The binder covers a surface of a Streptomyces protein kinase where helices, loops and a short strand present aromatic and aliphatic side chains among charged ones. It is a 94-residue helical minibinder.

Target sequence: MPLPAFARDWTETRWDRFAATSSETGLFRGDTLLHTDINPSNMLVAGRRVWAVDWAWPTRGAGFIAPALLVVQLLASGHTPAEAEKWAARIPAWREAEPEAVDAFAAAGLRMYRERTRRRPAEEWLTVMVRAYGAWTSHRGVGVPPASAGV

Starting binder: MEEVSLDDIKKVYAFSNEDSMEIFVINFVLTHNKDKDDEEIEKKVDKVLKELKKFVKEVKKIIEKYPDNEEELRRKYEKALKRFVKKVEKILNS

Predicted structure:
Amino acid sequence: MPLPAFARDWTETRWDRFAATSSETGLFRGDTLLHTDINPSNMLVAGRRVWAVDWAWPTRGAGFIAPALLVVQLLASGHTPAEAEKWAARIPAWREAEPEAVDAFAAAGLRMYRERTRRRPAEEWLTVMVRAYGAWTSHRGVGVPPASAGV
Amino acid sequence: MEEVSLDDIKKVYAFSNEDSMEIFVINFVLTHNKDKDDEEIEKKVDKVLKELKKFVKEVKKIIEKYPDNEEELRRKYEKALKRFVKKVEKILNS
């Protein structure tokens, strides 16, 4: 879907520096509009601006990224990887995704949260995310070497 | 007190991707619903998704009708949001 004329032209690059190689970042490219900033916990509290504080314009990227983030959110909430992927499979972009792309994304996410946790070891929610991505990569059978040096 | 900015309302306009709507609804229902029966959870997901689609369509019409009238756009948006929230709360409490 094309962005409206008033939108900024932002490619989704948040996971690129954590890819195993620079060529792997091509798996994260695409023209799908990704709405990753909407916080469902805040939407219905009051219908007030407080929930809009974290809004950002959507990015453009590979379509699988949105349901992949759903998987991670469900893992962080205590679902098993099999359960989380079953919910993601309701989404056509998940069902159409190449397994290699999902594997690369899961691995990049684990590297990202390991680095964030290293920088802030006392923040428990970061540890939750490392466990979520760790369970996910383990479920998918993906080894996770250190991230490539940034390109 | 708090105002919804014009940019926030326009971001709802961009929220036309049906995959994103369903992802949001799945995450929302699973977070706020205590049912353990997968069939009941799926029914609530379907009902909330239907209401979200109606809300997004209404917001698109509001933006198209009042593109340069921020006060009227905000007012219409907040009214639509209140109706949507009320319907969703009813679904979750059913």
């Amino acid at each position: 879907m094309p962005l409206p004329a008033f939108a900024r032209d932002w490619t989704e690059t948040r996971w690129d520096r954590f890819a195993a190689t620079s060529s792997e970042t091509g798996l994260f490219r695409g023209d799908t509009l990704l709405h990753t900033d909407i916080n469902p916990s805040n939407m219905l509290v009051a219908g007030r601006r407080v929930w809009a504080v974290d809004w950002a314009w959507p990015t453009r990227g590979a379509g699988f990224i949105a349901p992949a983030l759903l998987v991670v959110q469900l893992l962080a909430s205590g679902h098993t990887p099999a359960e989380a992927e079953k919910w993601a499979a309701r989404i056509p972009a998940w069902r159409e995704a190449e397994p290699e792309a999902v594997d690369a994304f899961a691995a990049a996410g684990l590297r990202m949260y390991r680095e964030r946790t290293r920088r802030r070891p006392a923040e428990e929610w970061l540890t939750v995310m490392v466990r979520a991505y760790g369970a996910w990569t383990s479920h998918r059978g993906v080894g996770v070497p250190p991230a490539s040096a940034g390109v | 007190m708090e105002e919804v900015s014009l940019d926030d309302i326009k971001k709802v306009y961009a929220f036309s991707n049906e995959d994103s709507m369903e992802i949001f609804v799945i995450n929302f229902v699973l977070t706020h619903n205590k049912d353990k029966d997968d069939e009941e959870i799926e029914k609530k997901v379907d009902k909330v998704l239907k209401e979200l689609k109606k809300f997004v369509k209404e917001v698109k019409k509001i933006i198209e009708k009042y593109p340069d009238n921020e006060e009227e756009l905000r007012r219409k948006y907040e009214k639509a949001l209140k109706r949507f929230v009320k319907k969703v709360e009813k679904i979750l409490n059913s």

All structures and binding effects here are computed, not measured. Each candidate mutates the baseline, the best design so far. Residues belong to the binder unless marked as the target's.

Problem: S20 in helix 2 rests against target H35. Is the binder with S20→M predicted to be weaker or stronger?

Solution: Neither, so the baseline stays. Methionine still meets target H35, and its extra length finds no new partner.

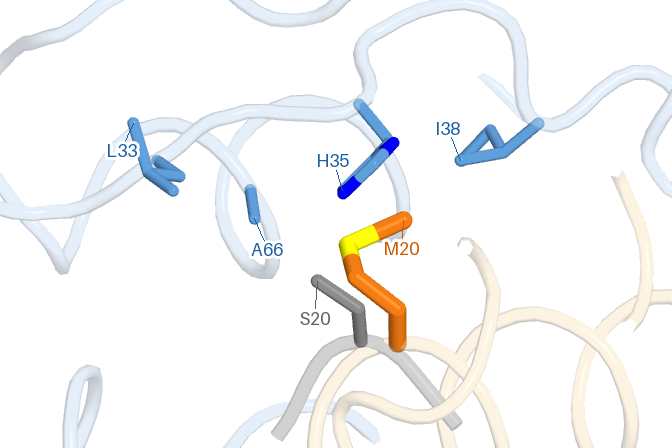
S20→M, with the old side chain gray, the new one orange, and target L33, H35, I38 and A66 blue. Each close-up shows one of several predicted models, with close polar atoms joined by dashes; the text goes by what most predictions agree on, which may be fewer bonds.

Problem: L30 in helix 2 lies against target L74 and W87. After L30→A, does predicted binding go down?

Solution: No, it stays about level, and the mutation is left behind. Alanine loses target L74 but keeps target W87, and a backbone hydrogen bond to target H79 may compensate.

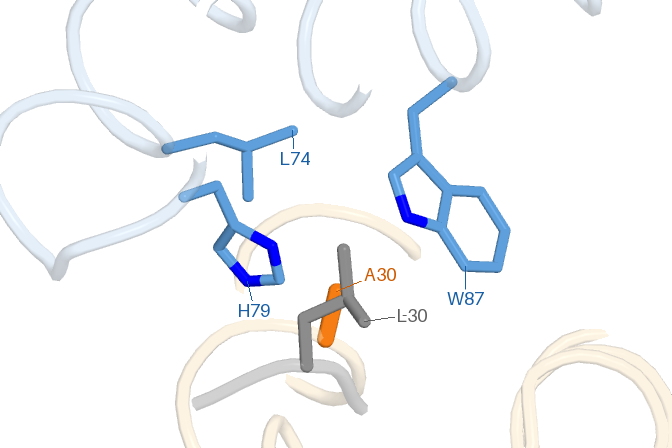
L30→A beside target L74, H79 and W87.

Problem: In helix 3, E42 touches target W87 and D46 forms a salt bridge with target R90. Is E42→D with D46→Q likely to gain or lose affinity?

Solution: Likely neither, and the baseline stands. Q46 only grazes target R90, but D42 takes over the salt bridge, which may balance the loss.

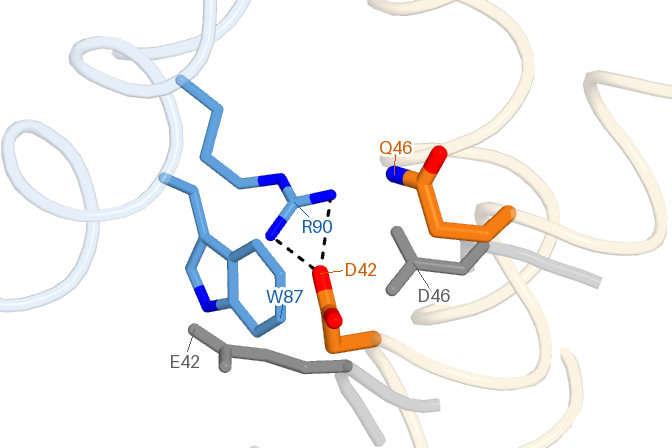
E42→D and D46→Q with target W87 and R90.

Problem: S5, in a loop, has no steady target contact. Where does S5→N land relative to the baseline?

Solution: On par in the prediction, so serine stays. Asparagine finds no lasting partner either.

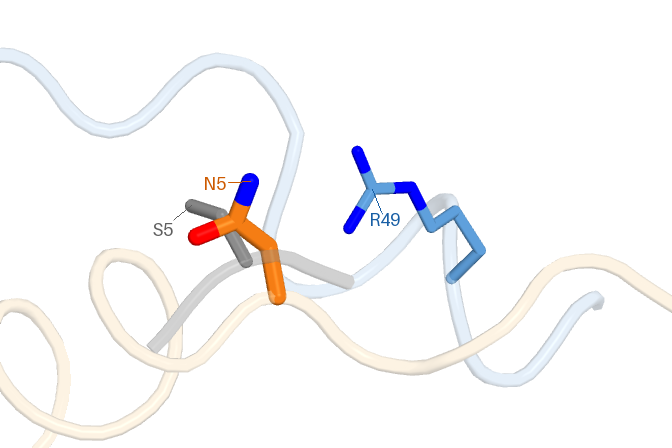
S5→N near target R49.

Problem: F28 in helix 2 touches target P40 and L44, while E42 meets target W87. Does F28→Q with E42→K count as stronger, weaker or no change?

Solution: No change is predicted, and neither mutation is kept. Q28 meets target W51 instead. K42 still touches target W87, suggesting that this contact depends little on charge.

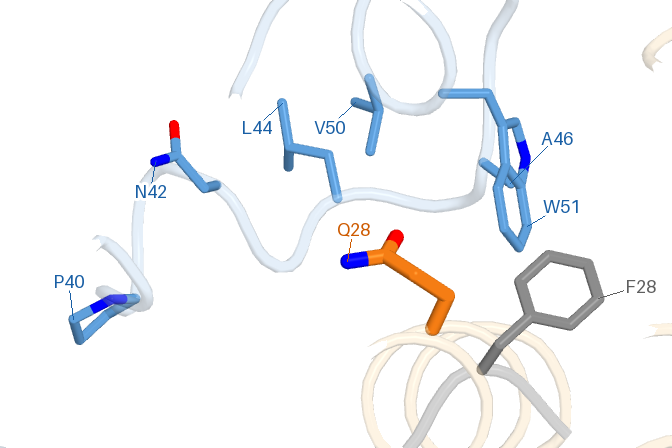
F28→Q among target P40, L44 and W51.

Problem: K11 in helix 1 lies along target W55, A56 and W57 and hydrogen-bonds to the backbone of target W55. Loop residue N17 bonds to the backbone of target L33. Weaker or stronger with K11→Q and N17→I?

Solution: Weaker, by prediction, so both are dropped. Q11 still touches target W55 but bonds to the backbone of target V53. I17 touches target L33 and H35, though its side chain cannot hydrogen-bond. Losing either original bond could explain the decline.

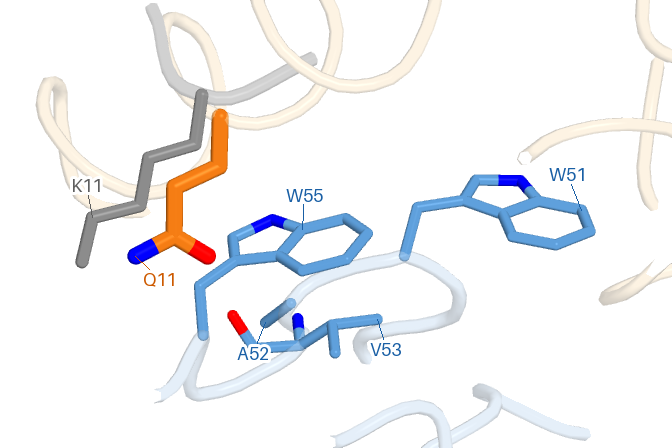
K11→Q, with the old binder laid onto the new pose, near target W51, A52, V53 and W55.

Problem: L81 in helix 4 makes no lasting target contact. Does L81→D lower predicted binding?

Solution: No, it raises it, and this candidate becomes the baseline. Aspartate only brushes target R49 and W51. Its negative charge may suit the nearby arginine, but such faint contacts do not settle the cause.

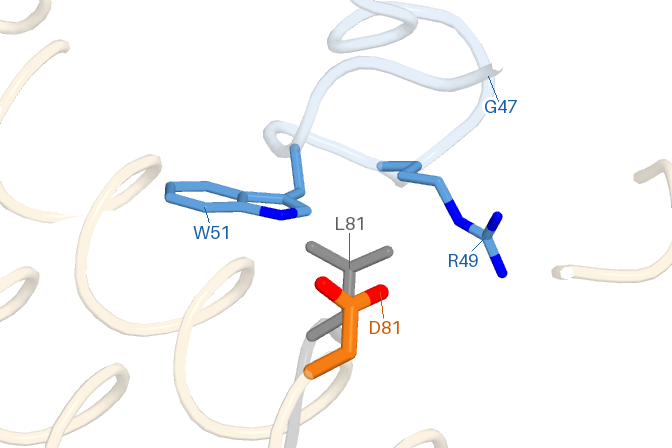
L81→D near target G47, R49 and W51.

Problem: In helix 2, E22 touches target R90 and I91, forming a salt bridge with the arginine. I23 nestles among target A66, P67, L70 and I91. Should E22→F with I23→F gain or lose affinity?

Solution: A large loss is predicted, and the pair is discarded. The binder cannot be placed reliably, so its new contacts are unknown. A ring may overcrowd the site around position 23, though the mutations are not tested separately.

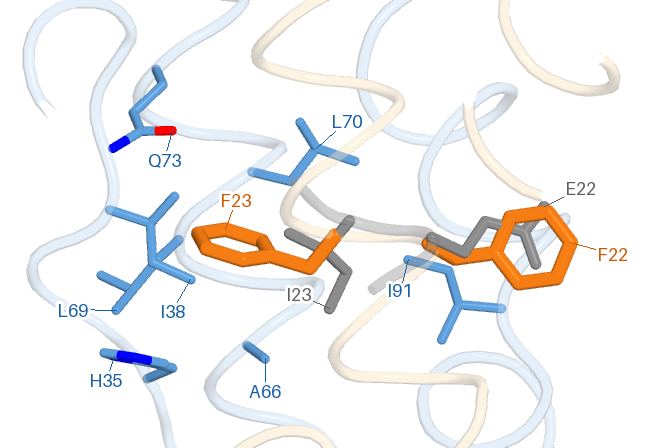
E22→F and I23→F with target A66, L70 and I91 among the surrounding residues.

Problem: V85 in helix 4 touches target V50. Does V85→N land above or below the baseline?

Solution: It is predicted to be on par, so valine stays. Asparagine leans on target R49 and hydrogen-bonds to the backbone of target V50, plausibly an even trade for a nonpolar contact.

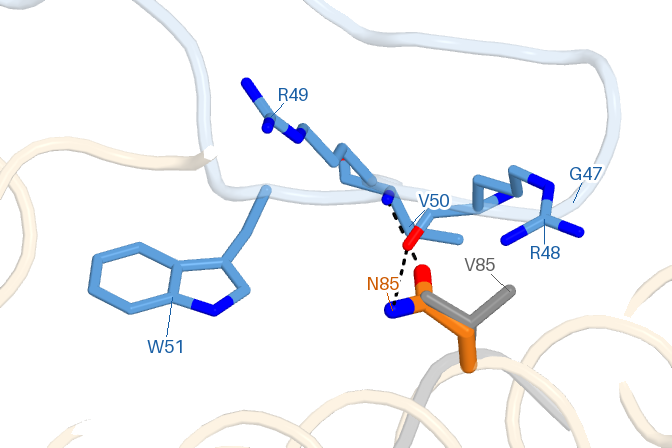
V85→N beside target R49, V50 and W51.

Problem: I23 contacts target A66, P67, L70 and I91, while E89 in helix 4 has no steady target partner. Which bin takes I23→T with E89→D: stronger, weaker or no change?

Solution: Stronger, as computed, and both join D81 in the baseline. T23 keeps isoleucine's partners, while D89 has none. Nearby, S20 gains a hydrogen bond to the backbone of target H35, and A14 and N17 settle against target H35 and L33, respectively. The smaller threonine may let this region seat better, but neither mutation can take sole credit.

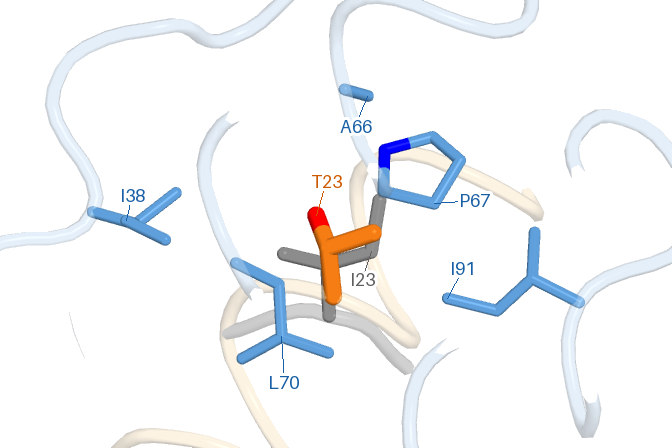
I23→T among target I38, A66, P67, L70 and I91.

Problem: E22 pairs with the charge of target R90 and touches target I91. Is the binder weaker or stronger with E22→L?

Solution: Neither, in the prediction, so glutamate remains. Leucine lies against both residues, suggesting that nonpolar packing can replace this salt bridge.

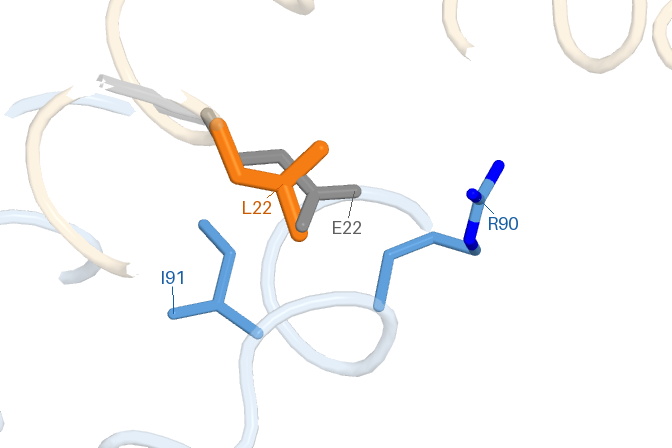
E22→L beside target R90 and I91.

Problem: M1, at the chain's start, has no steady target contact, and K10 in helix 1 touches target F6. After M1→L and K10→Q, does predicted binding fall?

Solution: Yes, and neither is kept. L1 stays unengaged, while Q10 shifts to target W57. I63 also loses target F6, so uncovering that ring may be the cost, although neither mutation is isolated.

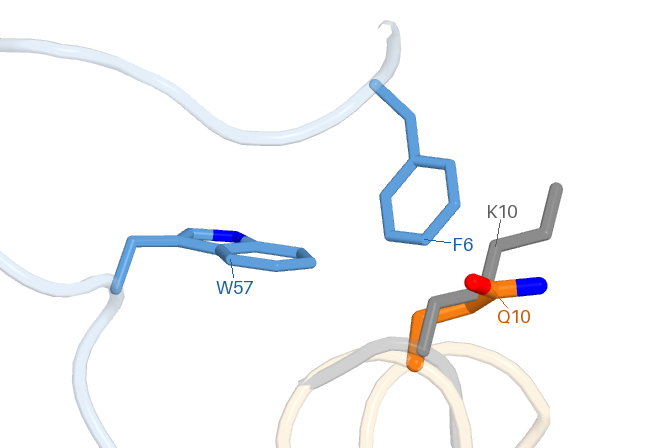
K10→Q with target F6 and W57.

Problem: F24 in helix 2 sits against target I38, M43 and W51, and L52 in helix 3 also meets target W51. Is affinity likely to rise or fall with F24→Y and L52→M?

Solution: It is expected to hold, leaving the baseline unchanged. Y24 swaps target W51 for target W55 and keeps its other partners, while M52 retains target W51. These conservative mutations seem to preserve enough packing.

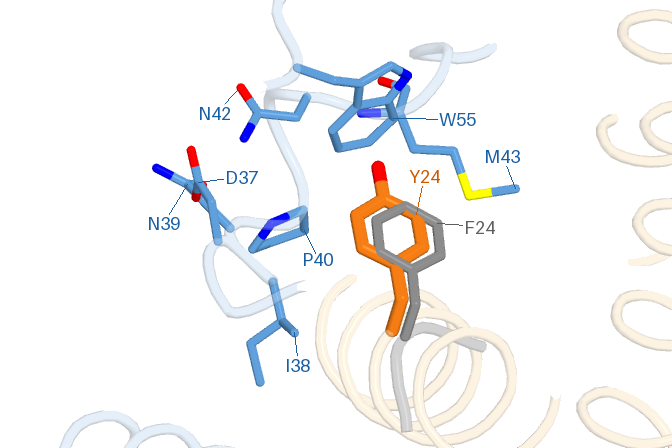
F24→Y among target I38, M43 and W55.

Problem: I41 in helix 3 leans on target W87. Where does I41→Q stand against the baseline?

Solution: About level in predicted binding, so it is not adopted. Glutamine touches the same ring, perhaps through its methylene groups.

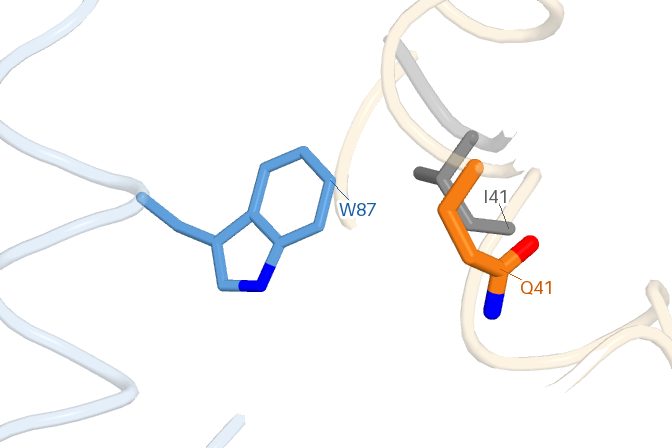
I41→Q beside target W87.

Problem: M21 in helix 2 has no persistent target contact. Would you sort M21→V as stronger, weaker or unchanged?

Solution: Weaker, by prediction, so methionine stays. Valine also lacks a target partner, so direct contacts do not explain this. Its branched side chain suits helices less well and may unsettle its neighbors: S20 loses its bond to target H35, and I26 loses target I91.

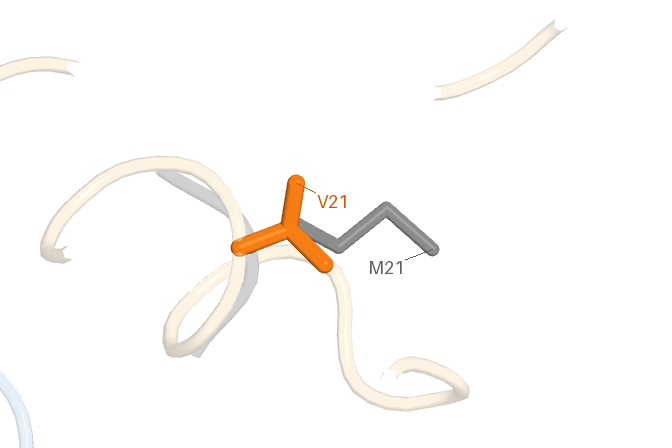
M21→V, with no target residue close enough to draw.

Problem: S16 in helix 1 touches target M1, and F55 in helix 3 rests on target W51. Weaker or stronger with S16→T and F55→M?

Solution: Predicted binding is weaker, and both are set aside. T16 skims target H35, M55 has no steady target contact, and the binder shifts, losing K11's bond to target W55. Either the missing aromatic ring or the added branching at position 16 could be responsible.

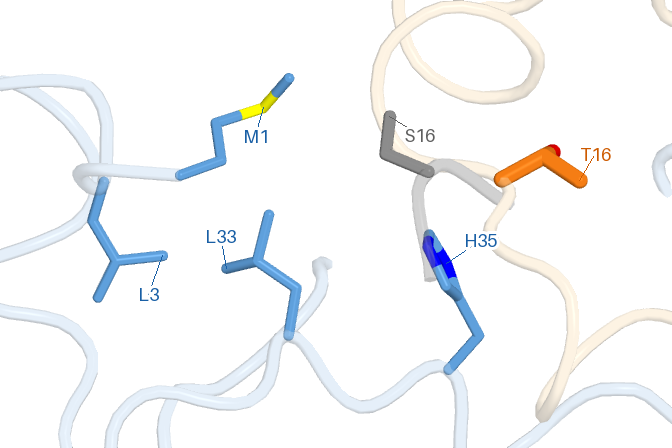
S16→T near target M1, L3, L33 and H35.

Problem: F28 now touches target M43, and L30 meets target L74, H79 and W87. Do F28→R and L30→A together reduce predicted binding?

Solution: Yes, sharply, so the baseline stands. R28 forms a salt bridge with target D37 and touches target M43 and W51, while A30 makes only a backbone hydrogen bond to target H79. The binder moves, losing contacts with target L33 and H35. Since L30→A alone and a candidate carrying F28→Q are tolerated on the starting design, the trouble may be arginine itself or the joint loss of both hydrophobic side chains.

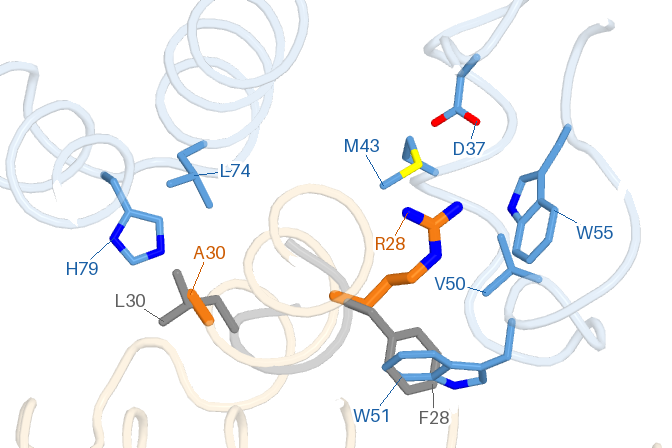
F28→R and L30→A with target D37, M43, W51, L74 and H79.

The best design carries I23→T, L81→D and E89→D, and is predicted to bind better than the start, with a confidently modelled interface.

Final binder: MEEVSLDDIKKVYAFSNEDSMETFVINFVLTHNKDKDDEEIEKKVDKVLKELKKFVKEVKKIIEKYPDNEEELRRKYEKADKRFVKKVDKILNS

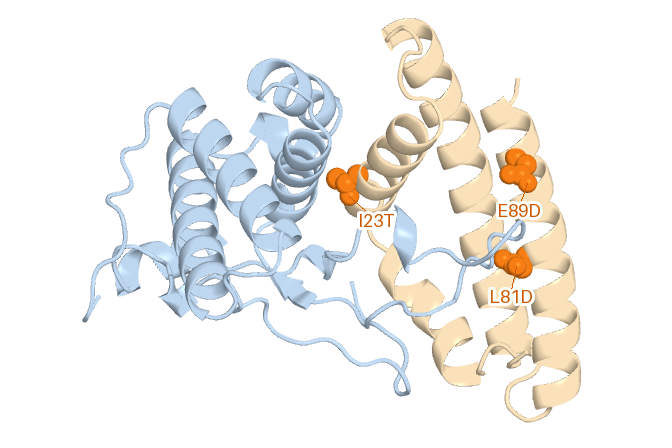
The final complex, with the target pale blue, the binder pale orange and the side chains that differ from the start as orange spheres.

The predictions favor a binder whose helix 2 covers the target's nonpolar patches: a compact residue such as threonine at 23 against target A66, P67 and L70, an aromatic at 24 against target I38 and M43, and hydrophobic support from I26, F28 and L30. Around target W51, they favor aspartate at 81, which hydrogen-bonds to that residue's backbone in the final model, and probably phenylalanine at 55. Methionine is preferred to valine at 21, and paired mutations suggest keeping K10 on target F6, along with the hydrogen bonds from K11 and N17 to the target's backbone.

Positions 22, 41, 42 and 46, facing target W87 and R90, appear more forgiving. The changes to avoid are bulky rings at 22 and 23 together, and arginine at 28 combined with alanine at 30, where a new salt bridge does not prevent a large predicted loss.